# Recognition of a Desulfovibrio integrase by a two-helix minibinder

The starting design was a 69-residue minibinder, an acidic leader followed by two helices, set against a site-specific integrase from an unclassified Desulfovibrio. All structures and binding changes described here were computed predictions, not measurements.

Target sequence, possibly a single domain: MKVSTVRERYLTEEQIQLLLDELDRSERQEARVVKLLLLTGARKSEILNAQWVNVSFEQRLLTVPDSKSGKPCHIPLSDDALAVFGGIERKAGCPWVFPGRNPEKPLSDIYHFWNRLRIKLGLNSVRIHDLRHTFASLLVNDGHSLYEVQKLLGHSDPRTTMRYAHLGQASLLAAAQTVSARLHAGRNKKAARGCRSSLSHSIGKRARPSVTAVV

Starting binder: HDDDDDDDDRHEAELYEFIFRLFYRRFVRFLKRNGNRLSPAEIRRYIRRFLQMLAEFRRFLRRFRRRNQ

Structure prediction before any mutation:
Amino acid sequence: MKVSTVRERYLTEEQIQLLLDELDRSERQEARVVKLLLLTGARKSEILNAQWVNVSFEQRLLTVPDSKSGKPCHIPLSDDALAVFGGIERKAGCPWVFPGRNPEKPLSDIYHFWNRLRIKLGLNSVRIHDLRHTFASLLVNDGHSLYEVQKLLGHSDPRTTMRYAHLGQASLLAAAQTVSARLHAGRNKKAARGCRSSLSHSIGKRARPSVTAVV
Amino acid sequence: HDDDDDDDDRHEAELYEFIFRLFYRRFVRFLKRNGNRLSPAEIRRYIRRFLQMLAEFRRFLRRFRRRNQ
């Protein structure tokens, strides 16, 4: 089998923080677009073409009505993503979350903003598409399943993921998390202090181990 | 410009292969961290389940290639 030449590009935790700090300092609407790309893993066009009628704060969803599949795609919105939408001032009569210079059309492009930003931060090799890679990396490293990652990135195939989710995902998750907890107990200089203070009081359930840490 | 982030199936195939590598690295890390606490039978079961996931990735990637033909 040939060695793949696929480039693996994503932001490190330090680079993510550097990026988020600069985005949060900016007054530009393009900064909100980039932040949403990182927070949601959505395609650039899905965020640029967002309309207020398709943002549901109650359902915590952004609906993409004209997805390539021919069916609407629903993008879940974290608290941070909702806060970004909530901080954008709606202009009366404007359907676009991100209006262009002509307010009857959406913002057409963020390339010049992105290019200036990445040069300023020393991230010149990072593409806008690499924000989707970064989102995927955060999900996988947090222990989420292939089904969850595929669904969040708009790649889902229900037949495939439902079969494996049923076959013992919960028991594998429990085993991996139990082992992981014991390993952390043996190496517990800083993570145990943080975890103990934050987990025990507000939640009626213990966090479950992730089955996806195994498969 | 390298601003072509969602325009074609090449980007989708690239992302999907990247996701596979993430799951592969996570699985290897799991085995390295936990292998001395697992029986050989448990290790074989985990490997079998990972290989099943690999087959799913390959089937899904073939769908991207067929749509480009």

The binder's first helix supplied most of the interface. Near its beginning, Glu12 formed salt bridges with target Arg43 and Arg132, and Glu14 with target Arg127. Leu15, Phe18, Ile19, Leu22 and Phe23 then laid a nonpolar stripe across the surface around target His133, Val140 and Val149. Tyr16 hydrogen-bonded to target Gln150, and Arg26 to the target backbone. The second helix rested against target Leu146, His155, Val214 and Val215.

Each mutant was made from, and compared with, the best binder so far, called the reference. Residues belong to the binder unless identified as the target's.

## Mutant 1

Leu15 to Ile, Tyr16 to Phe, Phe30 to Leu and Arg49 to Lys were together predicted to diminish binding greatly. Ile15 kept target Arg132 and His133 but traded target His129 and His155 for Leu153. Phe16, lacking a hydroxyl, could no longer hydrogen-bond to target Gln150. Leu30 reached target Val211, while Lys49 left target Val215. The missing bond and the altered branching at position 15 were both plausible costs.

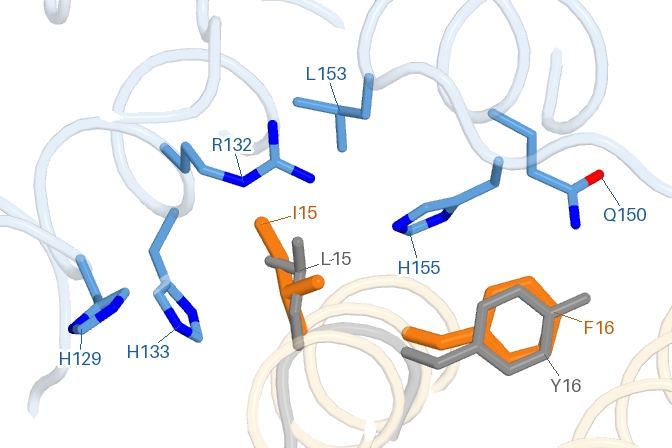
Leu15 to Ile and Tyr16 to Phe, with old side chains gray and new ones orange, beside target residues in blue, including His133, Gln150 and His155. The close-ups each come from a single predicted structure, whose polar contacts are dashed; some don't hold up in repeat predictions, and the text doesn't count them.

## Mutant 2

Tyr16 to Thr with Leu22 to Trp ranked far lower. The short threonine lost both the hydrogen bond and the packing with target Gln150. Trp22 kept leucine's partners, target Ser137 and Val140, and added target Tyr10 and Asn141. Either the bulky indole fitted poorly, it seemed, or its extra contacts could not repay the loss at position 16.

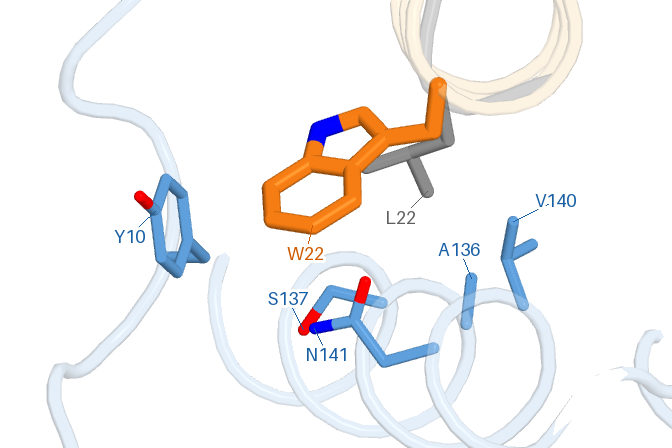
Leu22 to Trp among target Tyr10, Ser137, Val140 and Asn141.

## Mutant 3

Phe27 to Trp and Met53 to Ala were computed to be unfavorable as a pair. Trp27 only grazed target Val214, against which phenylalanine had packed. Ala53 retained target Val215 but fell short of target Leu146. Thinner nonpolar packing at both sites probably contributed.

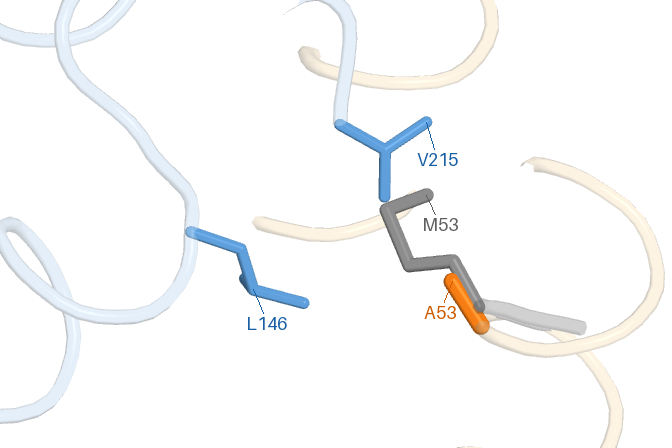
Met53 to Ala beside target Leu146 and Val215.

## Mutant 4

The combination of Asp7 to Pro and Phe30 to Ala ranked lower. Before and after, position 7 merely brushed target Lys68 and position 30 had no lasting target partner, so direct contacts explained little. The binder shifted, however, and Asp6 lost its hydrogen bond to the backbone of target Lys44. A stiffer leader or altered packing within the binder may have acted indirectly.

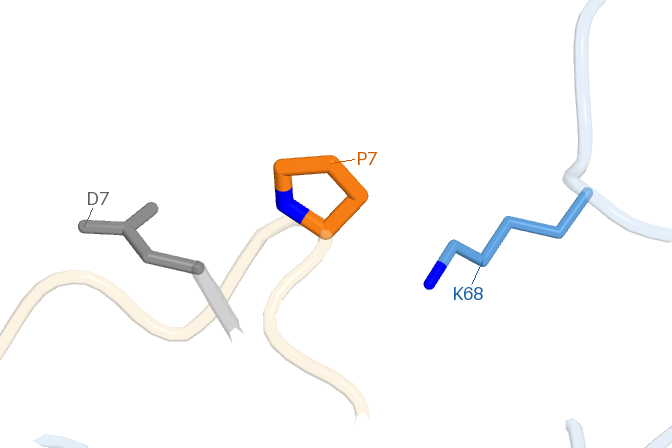
Asp7 to Pro near target Lys68, with the old binder superimposed on the new pose.

## Mutant 5

Leu15 to Glu, Arg21 to Met, Phe30 to His and Arg33 to Gln were predicted to diminish binding. Of these positions, only 15 engaged the target. Its new carboxylate hydrogen-bonded to target His129 and His155 and paired with target Arg132, but Glu12 lost its own salt bridge to that arginine. The glutamates apparently competed for one partner, while leucine's packing on target His133 was forfeited.

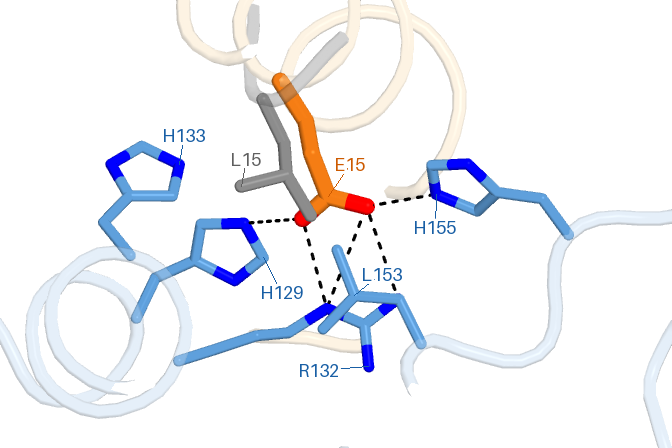
Leu15 to Glu among target His129, Arg132, His133 and His155.

## Mutant 6

Glu17 to Gln with Phe60 to Met left predicted binding essentially unchanged, and neither was kept. Position 17 had no steady partner on the target in either form. On the second helix, Met60 preserved the contact with target His155 and added target Asp157, suggesting that an aromatic ring was dispensable there.

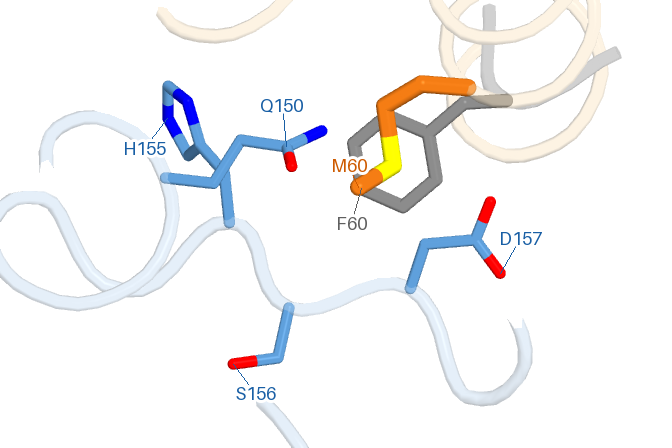
Phe60 to Met near target His155 and Asp157.

## Mutant 7

Asp5 to Glu, Glu14 to Asp, Leu22 to Phe and Arg49 to Leu were computed to be strongly unfavorable. Asp14, one methylene shorter than glutamate, lost the salt bridge to target Arg127. Phe22 spread onto target Tyr10 and Asn141, as tryptophan had. Leu49 moved from target Val215 to Val211, and position 5 stayed unengaged. The broken ion pair and the bulk at position 22 were the likeliest liabilities.

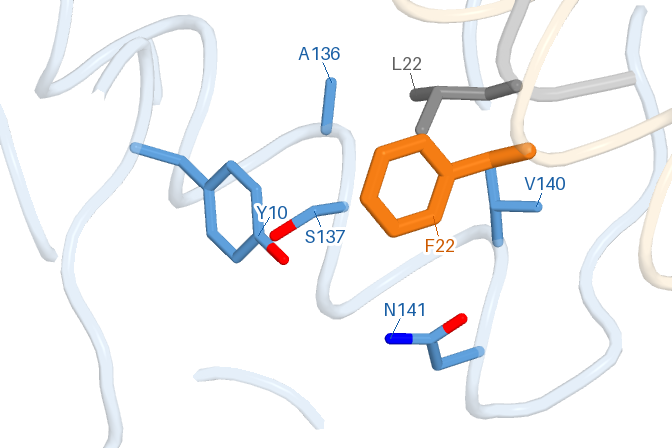
Leu22 to Phe among target Tyr10, Ser137, Val140 and Asn141.

## Mutant 8

With Glu12 to Ser and Phe18 to Glu, the binder ranked lower. Serine surrendered the salt bridges to target Arg43 and Arg132 and the hydrogen bond to target His155. Glu18 still lay against target Tyr10 and His133, but left target Ser137 and brought negative charge close to target Glu8. In effect, a carboxylate had moved from an attractive setting to a probably repulsive one.

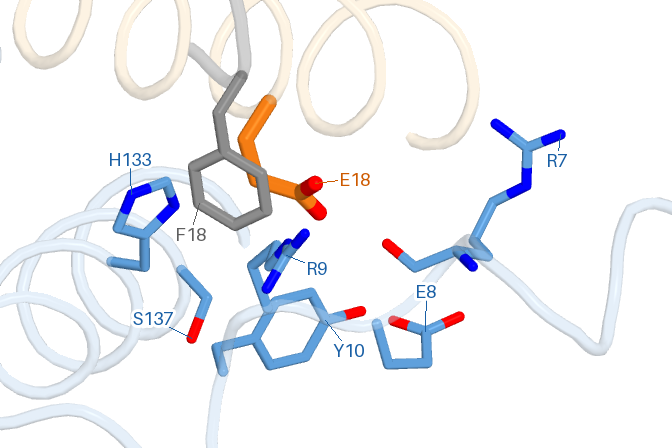
Phe18 to Glu near target Glu8, Tyr10, His133 and Ser137.

## Mutant 9

Asp8 to Met, Gln52 to Glu, Phe57 to Ile and Phe60 to Met were predicted to boost binding, and all four passed into the new reference. Met8 packed against target Arg43, where aspartate had made no steady contact. Ile57 maintained the contact with target Leu146, Met60 exchanged target His155 for Asp157, and Glu52 stayed off the interface.

The unmutated Glu56 now packed on target Leu146 and hydrogen-bonded to target Gln150, perhaps because smaller neighbors let the second helix settle differently. Leu15 meanwhile traded target His129 and His155 for Leu153. No single mutation could be credited.

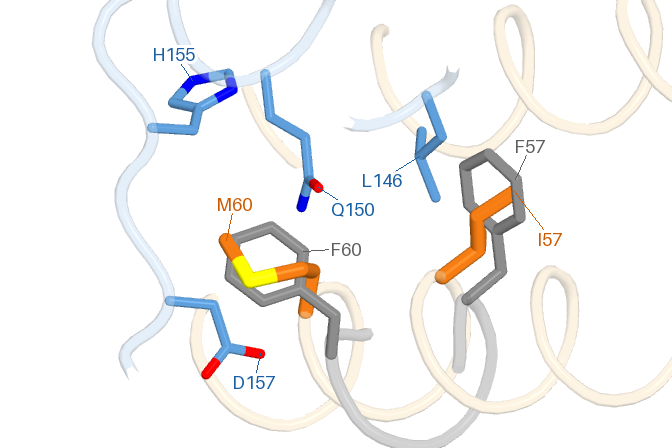
Phe60 to Met and Phe57 to Ile beside target Leu146, Gln150, His155 and Asp157.

## Mutant 10

Asp2 to Asn, Glu12 to Asp, Phe27 to Tyr and Phe64 to Leu ranked lower than the new reference. Asp12 preserved glutamate's salt bridges and hydrogen bond, and position 2 remained unengaged, so the cost may have arisen elsewhere. Tyr27 lost the packing on target Val215, Leu64 gave up a glancing contact with target His155, and Glu56 no longer bonded to target Gln150.

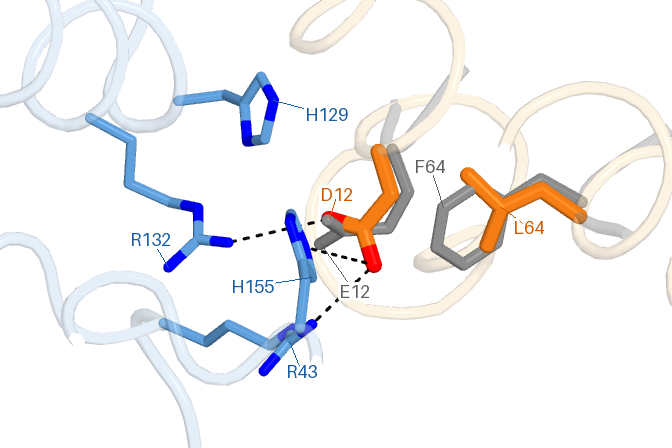
Glu12 to Asp and Phe64 to Leu with target Arg43, Arg132 and His155.

## Mutant 11

Asp2 to Gln, Asp9 to Glu, Phe23 to Ile and Arg26 to Leu were predicted to diminish binding sharply. Positions 2 and 9 had no steady target contacts. Ile23 scarcely reached target Val140 and Leu146, which the phenyl ring had covered. Leu26 still touched target Val140 but could not replace arginine's hydrogen bonds to the backbone of target Val140, Gly143 and His144. The binder shifted, consistent with the loss of neighboring anchors.

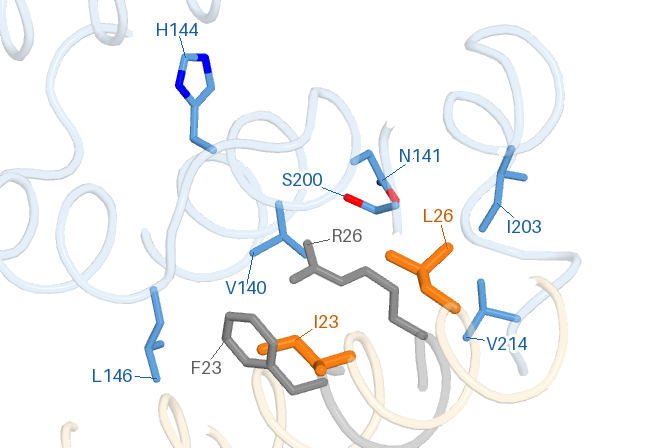
Arg26 to Leu and Phe23 to Ile near target Val140, His144 and Leu146.

## Mutant 12

Phe18 to Tyr, Leu22 to Lys, Tyr46 to Trp and Glu56 to Tyr were computed to be highly unfavorable. Tyr18 gained a hydrogen bond to target Ser137 but left target His133. Lys22 bonded to target Asn141 but lost packing on target Ala136 and Ser137. Trp46 reached target Val211 and Val214, and Tyr56 held target Gln150 while Tyr16 lost it. The new hydrogen bonds probably could not offset the cost of desolvating polar groups in the nonpolar stripe.

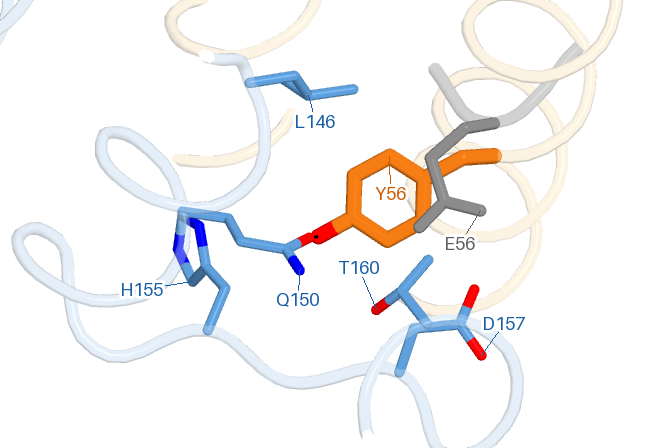
Glu56 to Tyr among target Leu146, Gln150 and Asp157.

## Mutant 13

A binder carrying His11 to Leu, Glu12 to Gln, Glu56 to Lys and Ile57 to Tyr ranked lower. Leu11 kept both the packing and the main-chain hydrogen bond with target His129. Gln12 reduced the salt bridges with target Arg43 and Arg132 to hydrogen bonds, presumably weaker ones. Lys56 and Tyr57 both disengaged from target Leu146, and target Gln150 lost its bonds to positions 16 and 56.

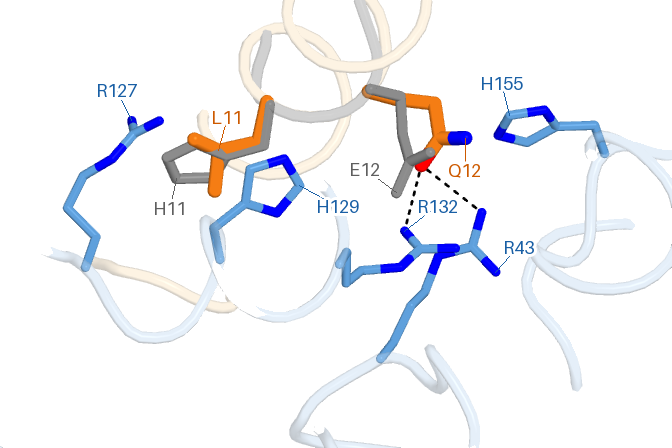
Glu12 to Gln and His11 to Leu near target Arg43, His129 and Arg132.

## Mutant 14

Phe18 to Met and Ile19 to Leu were computed to be favorable, and both were carried into the reference. Met18 retained target Tyr10 and His133 while releasing target Ser137, and Leu19 kept target Val149. Nearby, Leu22 exchanged target Ala136 for Tyr10, and Arg21 formed a salt bridge with target Glu8. Flexible methionine may have let its neighbors settle, and leucine generally suits a helix better than isoleucine, but the two effects were not separated.

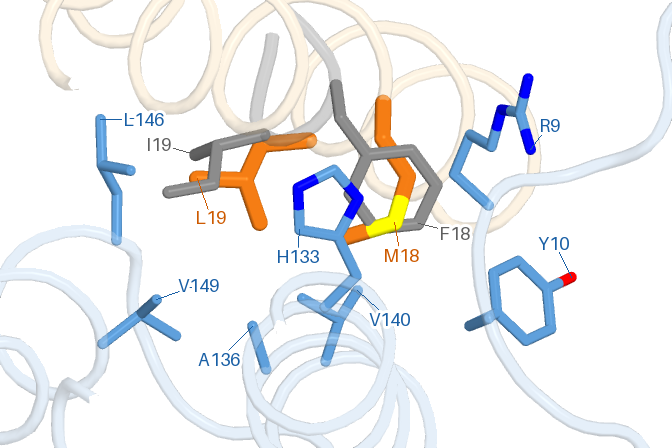
Phe18 to Met and Ile19 to Leu with target Tyr10, His133 and Val149.

## Mutant 15

Glu14 to Phe together with Arg33 to Lys ranked far lower. The mutant could not be placed reliably on the target, so its contacts were unknown. In the reference, Glu14 paired with target Arg127, whereas Arg33 only skimmed target Ile203. Loss of the salt bridge was thus the more plausible cause, in keeping with mutant 7.

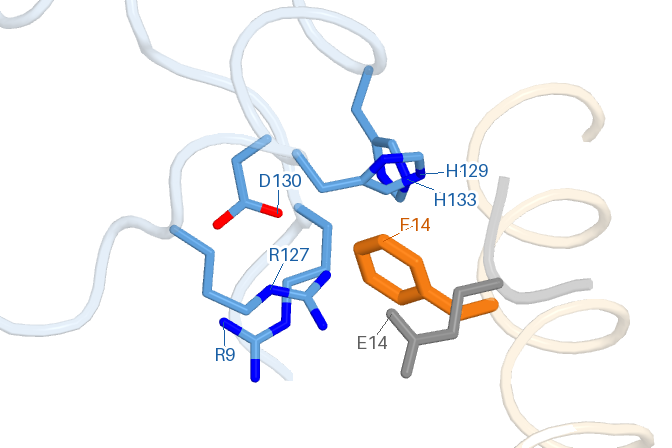
Glu14 to Phe near target Arg127, Asp130 and His133, with the mutant superimposed on the reference pose.

## Mutant 16

Asp4 to Pro, Arg21 to Thr, Arg37 to Met and Phe50 to Tyr ranked about level with the reference, which was retained. Positions 4 and 37 stayed clear of the target, and position 50 remained at the fringe of target Val215. Thr21 lost the salt bridge to target Glu8. That pair either mattered little or was offset by small gains, such as Glu14 packing on target Arg9.

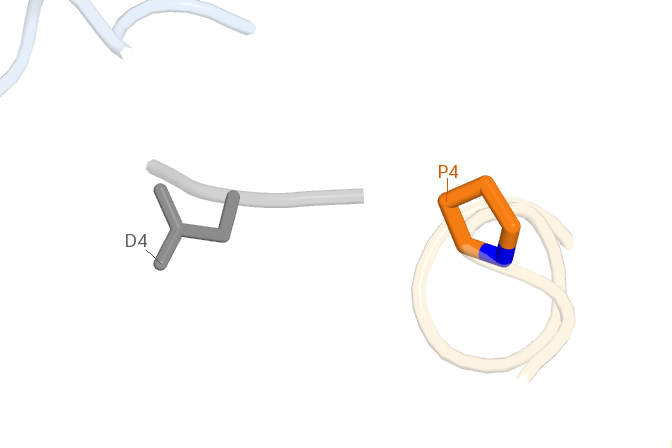
Asp4 to Pro, with the old binder superimposed on the new pose and no target residue near enough to draw.

## The resulting design

Mutant 14 was the best overall, ranking higher than the starting design and having a confidently predicted interface. It carried Asp8 to Met, Phe18 to Met, Ile19 to Leu, Gln52 to Glu, Phe57 to Ile and Phe60 to Met.

Final binder: HDDDDDDMDRHEAELYEMLFRLFYRRFVRFLKRNGNRLSPAEIRRYIRRFLEMLAEIRRMLRRFRRRNQ

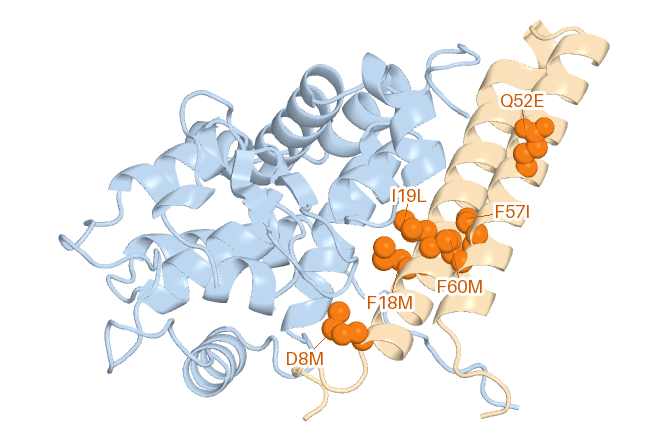
The final complex, with the target pale blue, the binder pale orange and side chains that differ from the start as orange spheres.

## What the target asked of a binder

Because mutations always came in groups, preferences at single positions were inferences. The predictions favored two acidic anchors early in the first helix: a carboxylate at position 12 for target Arg43 and Arg132, and the full reach of glutamate at 14 for target Arg127. Beyond them, the best stripe was nonpolar and moderate in size, with Leu15, Met18, Leu19 and Leu22 covering target Tyr10, His133, Val140 and Val149. It ended with the ring of Phe23 over target Val140 and Leu146, and with Arg26 donating hydrogen bonds to the target backbone.

Around this core, the predictions favored Tyr16 and Glu56 as hydrogen-bond partners for target Gln150, Met53 and Ile57 against target Leu146, Phe27 near target Val215, and Met8 along target Arg43. They disfavored designs that removed either acidic anchor, put polar groups at 15 or 18, placed a ring or a charge at 22, or stripped the bonding groups from 16 and 26. Added contacts offered no predicted gain when these features were sacrificed.